# Mutations in a nanobody against an ArnR1-like winged helix-turn-helix domain

The nanobody covers an arginine-rich N-terminal segment and an adjoining, largely helical surface where hydrophobic side chains lie beside basic ones. This surface belongs to the target, an ArnR1-like winged helix-turn-helix domain-containing protein from a Candidatus Bathyarchaeota archaeon.

Target sequence: MKRRRVDLNFAKIVLAELERYGPLGRTQLEKRALIKDGSRATRARFDGILQFLKEHGYVEKASAERRAPYRITGKGRRFLEAL

Starting nanobody: QVQLVESGGGLVQAGDSLTLSCAASGRISGILPMGWFRQHPGKEREFVASIFRRDSATYYADSVKGRFTISRDDVKNMVYLQMNSLKPEDTAVYYCAALKIVRSGGSRTLDVYWGQGTQVTVSS

Backbone model:
């Protein structure tokens, strides 16, 4: 079966920003994470990481509102601790 | 590489129970959590339940809390999903997943392995 490769260091940065400064809107989270990564990360890499984190239950919208900011979940905190 | 094989799916009535099983084989060292995801027709996969290998901490999607229980047998490298009080909205293809940390090129990557899926259909 196909496997998906995820940049763990970038995923860790995104989770850490939300753990420390969350909840954060998408644009602010993206900006913070790209700056901290220090690589030539693109918007597409951020979109992929955010989708991965949401899909796996590490990150969620803070409310039901369409533009609600993101926050780290309990599962996300446990995952971050293991990193 | 890691291989995952799901079993236990089927057609049941609302209110019934099913147990899904996932056998993991191959290079399984470095796996952090294992878990279950499901995919409704025309939708993206969604998280259902996960269990962390080291401390057996469990996490559930809100839609299944209180009805589903994830467990593991580390000797057999098996993960189980006990599904009780099944509802028609639980109808989906259920996938086992394993997340493994791999060091590559001075950074760490997370390899996500998927099984082939097992169909669960809950009729009203």

Every structure and binding outcome here comes from computation rather than experiment. Numbering is sequential along each chain and follows no antibody scheme.

Initially, the binder's CDR3 runs along the N-terminal segment, forming backbone hydrogen bonds with target Arg4, Val6 and Leu8. CDR1 and CDR2 cover the target helix bearing Lys75, Arg78 and Phe79, while framework aromatics surround target His56. Each design is made from and compared with the reference, the best design so far.

## Tyr59His + Val112Phe

In CDR2, Tyr59 lies against target Gly74, Lys75 and Arg78. In CDR3, Val112 pairs with the backbone of target Arg4 and touches His56. Replacing both is predicted to impair binding. The complex cannot be modelled reliably, so a smaller ring at 59 and crowding at 112 are only possible causes.

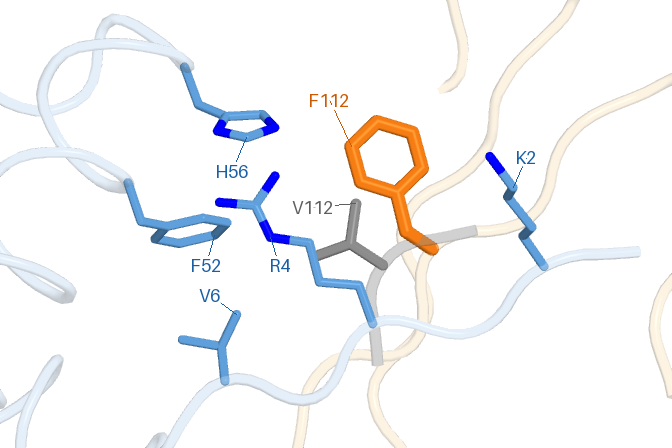
Val112Phe near target Arg4, Val6, Phe52 and His56, with the old side chain gray, the new one orange and target residues blue. Throughout, dashed lines are the polar contacts of just the one model drawn; the text follows the consensus of the predictions, so the two can differ.

## Tyr59Lys + Asp111Gln

Tyr59 rests on the target helix, and CDR3 Asp111 forms salt bridges with target Arg3 and Arg5. With lysine and glutamine in their places, computed binding goes down. The new geometry is uncertain, but adding positive charge and removing negative charge probably suits this basic surface poorly.

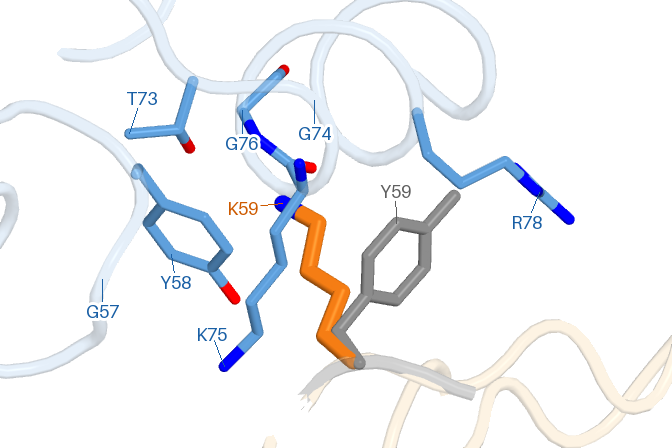
Tyr59Lys laid onto the reference pose, near target Gly74, Lys75 and Arg78.

## Leu110Met

CDR3 Leu110 pairs with the backbone of target Val6, its side chain meeting target Leu8, Phe52 and Phe79. Methionine ranks about the same and is not adopted. It keeps all these contacts except Phe52, suggesting that this one is dispensable.

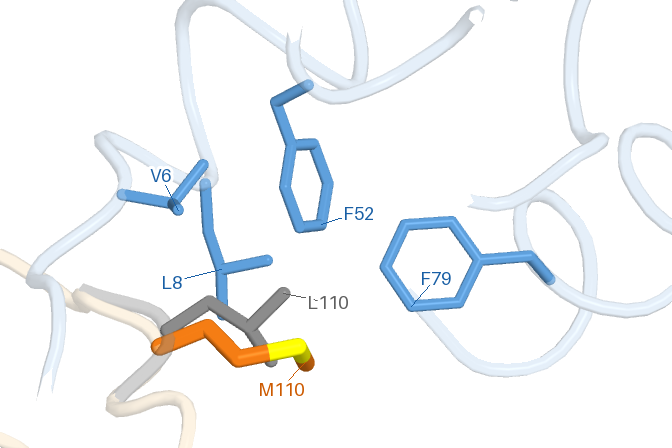
Leu110Met among target Val6, Leu8, Phe52 and Phe79.

## Tyr59Leu + Ile101Leu + Asp111Asn

This design alters Tyr59 on the target helix, CDR3 Ile101 against target Leu8, and Asp111 beside target Arg3 and Arg5. The combination is computed to be unfavorable. No dependable pose emerges. Asparagine cannot form aspartate's salt bridges, although either leucine could also contribute.

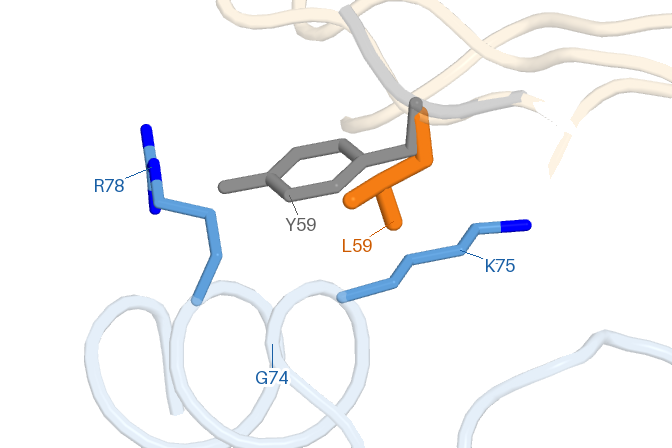
Tyr59Leu laid onto the reference pose, beside target Gly74, Lys75 and Arg78.

## Ile101Trp + Tyr113Ile

Within CDR3, Ile101 touches target Leu8 and Tyr113 lies against target Arg3. Mutating them together is predicted to destabilize the complex. The new contacts are unresolved. Tryptophan may be too large, or isoleucine may poorly replace a flat ring against arginine.

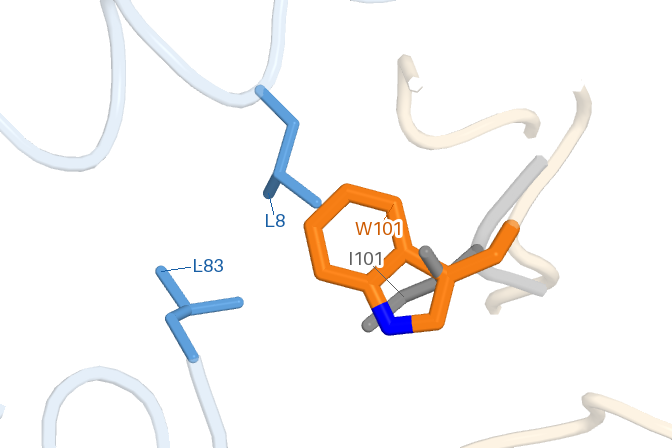
Ile101Trp laid onto the reference pose, near target Leu8 and Leu83.

## Ser50Pro + Arg54Lys + Arg108Thr

In CDR2, Ser50 hydrogen-bonds to target Lys75 and Arg54 grazes target Arg78. CDR3 Arg108 contacts target Leu8, bonds to the backbones of Leu8 and Leu83, and sits near the similarly charged Lys12. The triple mutant ranks lower. Its placement is unreliable, but proline removes a hydroxyl and a backbone NH and might distort the strand.

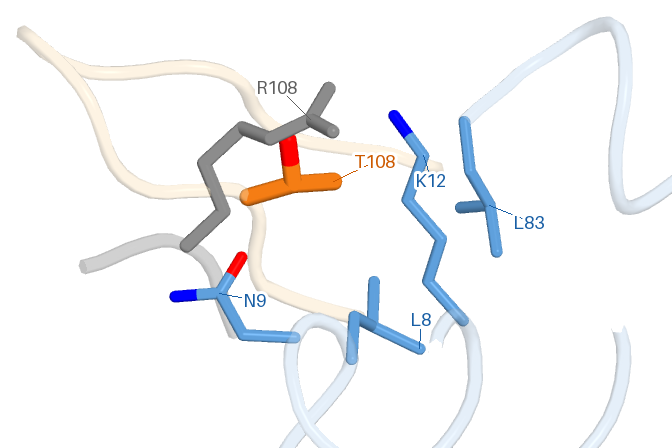
Arg108Thr near target Leu8, Asn9, Lys12 and Leu83.

## Ile101Tyr + Leu110Trp

Binder Ile101 and Leu110 both touch target Leu8, and Leu110 also reaches target Phe52 and Phe79. Aromatics at both positions are predicted to impair binding. Without a trustworthy model, crowding of the rings around Leu8 remains a conjecture.

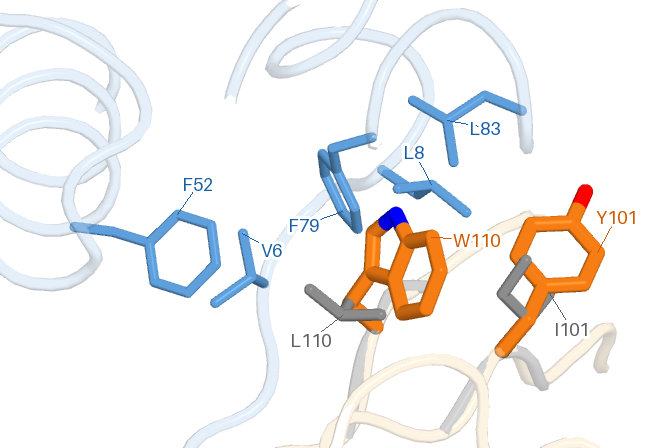
Leu110Trp and Ile101Tyr laid onto the reference pose, with target Leu8, Phe52 and Phe79.

## Pro33Val + Thr109Ser

CDR1 Pro33 makes only glancing contact with target Tyr58, while CDR3 Thr109 rests against target Arg5. Computed binding goes up sharply, and this design becomes the reference. Ser109 keeps the Arg5 contact and adds a hydrogen bond to it, whereas Val33 still hardly reaches Tyr58. The new bond may help, as may releasing proline's backbone constraint, but the effects cannot be separated.

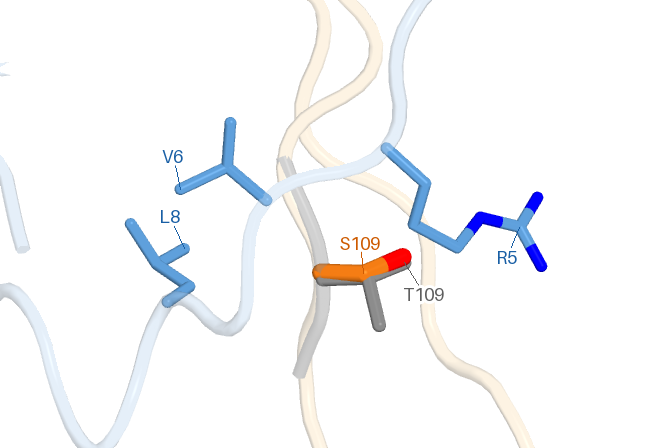
Thr109Ser beside target Arg5, Val6 and Leu8.

## Val112Gly

Binder Val112 bonds to the backbone of target Arg4 and sets its side chain against His56. Glycine is predicted to destabilize the complex greatly. The backbone bond survives, but both residue 112 and framework Trp114 lose contact with His56. Valine probably supports the packing around this histidine, and glycine may also loosen the loop.

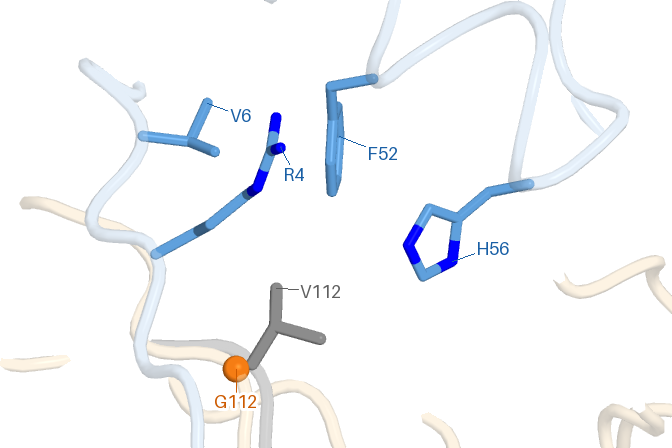
Val112Gly near target Arg4, Val6, Phe52 and His56.

## Ser104Gln + Asp111Glu + Val112Trp

In CDR3, Ser104 has no persistent target contact, Asp111 pairs with target Arg3 and Arg5, and Val112 meets target Arg4 and His56. This design ranks far lower. It has no well-defined pose. Because glutamate preserves the charge, tryptophan's bulk is a plausible but unisolated cause.

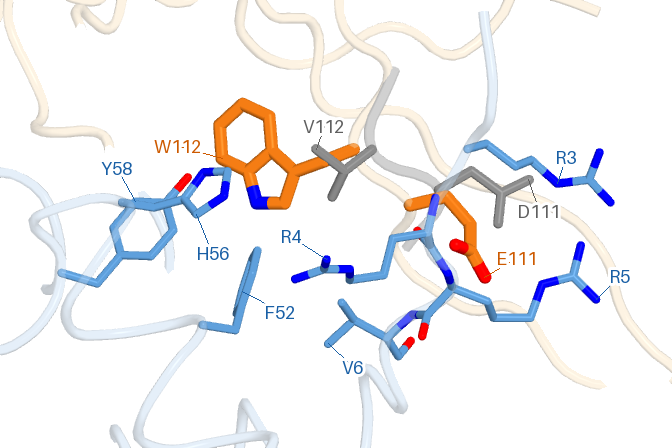
Val112Trp and Asp111Glu laid onto the reference pose, with target Arg3, Arg5 and His56.

## Leu110Ala

Alanine shortens binder Leu110, which reaches target Leu8, Phe52 and Phe79. The mutation is predicted to improve binding and is carried forward. Ala110 retains the backbone bond to target Val6 and the Leu8 contact. Elsewhere, binder Leu99 trades target Tyr58 for Phe79, binder Phe47 and Arg108 gain packing against target Gly57 and Leu83 respectively, and binder Ile101 eases away from Leu8. The smaller side chain may let the surrounding interface settle more favorably.

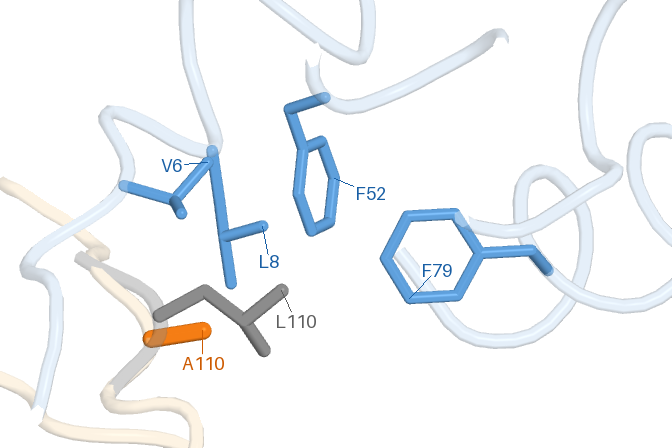
Leu110Ala among target Val6, Leu8, Phe52 and Phe79.

## Ala110Leu + Asp111Glu

Binder Ala110 meets target Val6 and Leu8, and Asp111 engages target Arg3 and Arg5. Restoring leucine while lengthening the acid is computed to be unfavorable. The salt bridges persist and leucine adds packing against target Val6 and Phe52. However, binder Arg108 loses its backbone bond to target Leu8, and the recently gained packing against target Gly57 and Leu83 disappears. Leucine probably reverses the earlier settling, though glutamate may contribute.

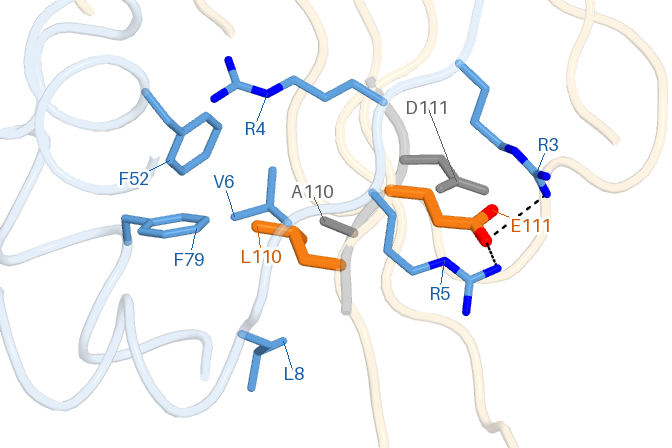
Ala110Leu and Asp111Glu with target Arg3, Arg5, Val6, Leu8 and Phe52.

## Ser50Tyr

Binder Ser50 touches and hydrogen-bonds to target Lys75. With tyrosine there, computed binding goes down steeply. Tyr50 leaves Lys75, bonds to target His56 and lies against His56 and Tyr58. Binder Phe47 loses target His56 and Gly57, and binder Phe52 loses Lys75. The ring appears to gain its contacts at its neighbors' expense.

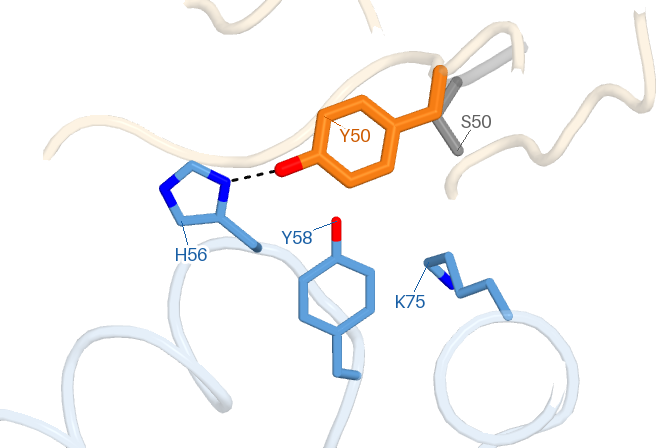
Ser50Tyr near target His56, Tyr58 and Lys75.

## Ser50Tyr + Ala110Met + Asp111Glu

All three side chains grow: Ser50 by target Lys75, Ala110 by target Leu8, and Asp111 by target Arg3 and Arg5. The set is predicted to impair binding severely. No reliable contacts can be assigned, though tyrosine's effect alone suggests it explains much of the loss.

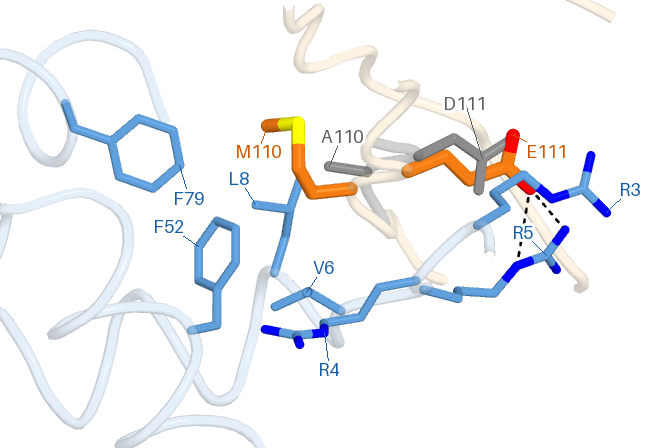
Ala110Met and Asp111Glu with target Arg3, Arg5, Leu8 and Phe79.

## Arg108Ile + Ala110Trp + Asp111Trp

Along CDR3, Arg108 contacts target Leu8 and Leu83, Ala110 pairs with target Val6, and Asp111 bridges target Arg3 and Arg5. These replacements are computed to be strongly unfavorable. The binding mode is uncertain, but the tryptophans remove the acid and probably crowd the paired backbones.

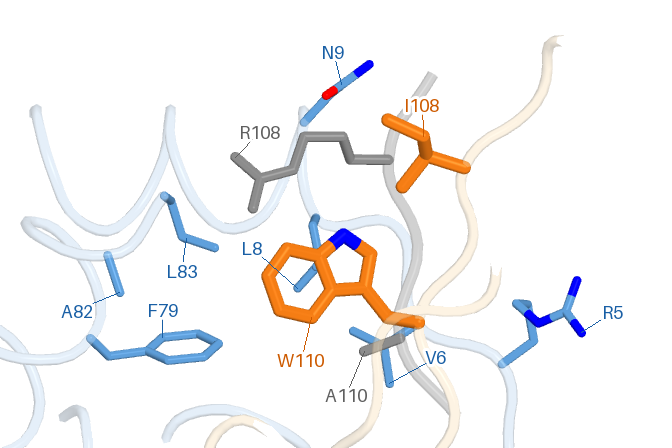
Ala110Trp and Arg108Ile laid onto the reference pose, with target Val6, Leu8, Phe79 and Leu83.

## Leu99Phe + Asp111Met

CDR3 Leu99 sits against target Phe52 and Phe79, while Asp111 offsets the charge of target Arg3 and Arg5. The double mutant ranks much lower. The model does not settle on a pose. Methionine cannot supply salt bridges, and phenylalanine may overfill the space at 99.

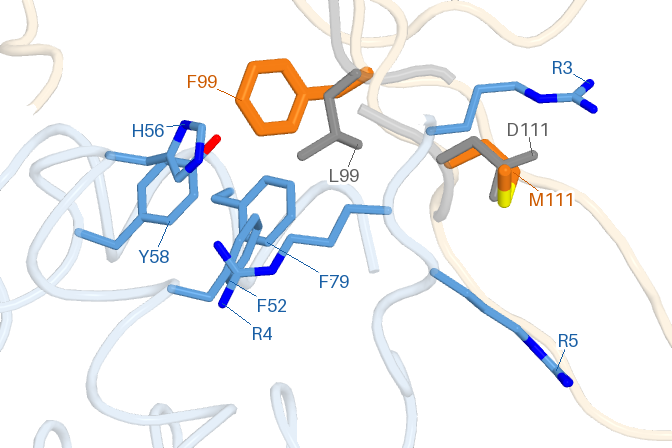
Asp111Met and Leu99Phe with target Arg3, Arg5, Phe52 and Phe79.

## Ser50Asn + Val112Ala

Binder Ser50 bonds to target Lys75, and Val112 meets target Arg4 and His56. Enlarging the first and trimming the second is predicted to destabilize the complex markedly. Although the new contacts are unknown, the result echoes the single mutations at these positions and suggests that size matters at one or both.

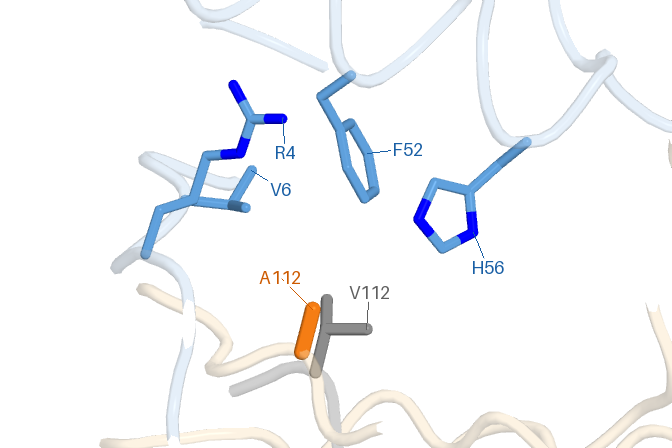
Val112Ala near target Arg4, Val6, Phe52 and His56.

## Ile28Leu + Ile101Val + Arg108Ile

CDR1 Ile28 has no lasting target contact, and Ile101 now only brushes target Leu8. Binder Arg108 touches target Leu8 and Leu83 and bonds to their backbones. Computed binding goes up, and all three mutations are kept.

Val101 and Ile108 both rest against Leu8. Ile108 gives up Leu83 but extends the backbone pairing to target Asn9, and binder Tyr113 gains a hydrogen bond to target Arg3. Leu28 still makes no steady contact. Compact hydrophobic groups around Leu8 and less positive charge may both help. Arg108Ile also appeared in a much lower-ranking design, where the accompanying tryptophans probably dominated.

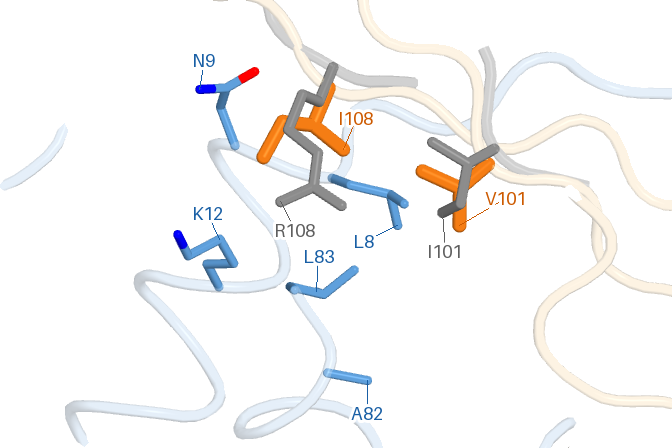
Arg108Ile and Ile101Val near target Leu8, Asn9, Lys12 and Leu83.

## Ile28Leu + Pro33Val + Ile101Val + Arg108Ile + Thr109Ser + Leu110Ala

The best design overall carries these six mutations, ranks far higher than the starting nanobody and has a confidently predicted interface.

Final sequence: QVQLVESGGGLVQAGDSLTLSCAASGRLSGILVMGWFRQHPGKEREFVASIFRRDSATYYADSVKGRFTISRDDVKNMVYLQMNSLKPEDTAVYYCAALKVVRSGGSISADVYWGQGTQVTVSS

In its model, framework Arg45 forms a salt bridge with target Glu55, whose backbone bonds to that of binder Phe47. Binder Ser50, Ser109 and Val112 still touch the target, although their earlier hydrogen bonds are not evident.

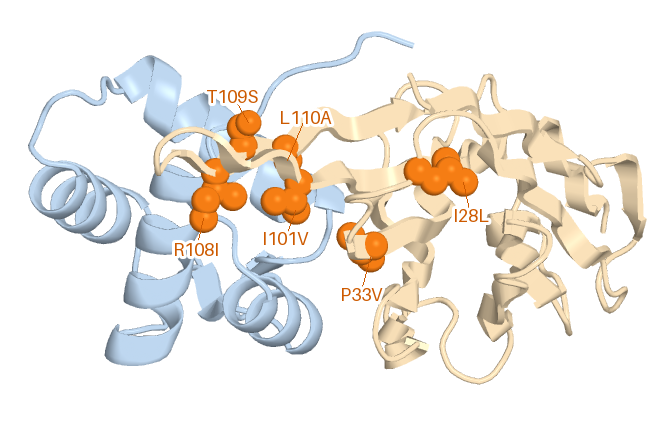
The whole final complex, with the target pale blue, the binder pale orange and side chains that differ from the start as orange spheres.

## What the target wants from a binder

The predictions favor a CDR3 that pairs its backbone with target Val6, Leu8 and Asn9 and carries compact side chains: valine at 101, isoleucine at 108 and alanine at 110 around target Leu8, and valine at 112 against target His56. They also favor Asp111 facing target Arg3 and Arg5, flanked by Ser109 and Tyr113. Every design replacing that aspartate ranks lower, though none changes it alone. Likewise, the support for Val33, Val101, Ile108 and Ser109 comes only from combinations.

On the helical surface, the favored binder keeps Leu32 and Leu99 against target Phe79, and Phe37 and Phe47 against target His56. Its CDR2 offers a small Ser50, aromatic Phe52 and Tyr59, and acidic Asp55 to the patch around target Lys75 and Arg78.

Single mutations argue most directly against tyrosine at binder position 50 and glycine at 112. With less certainty, the predictions also disfavor large aromatics at 99, 101, 110 or 112, replacing Tyr59, and removing the negative charge at 111.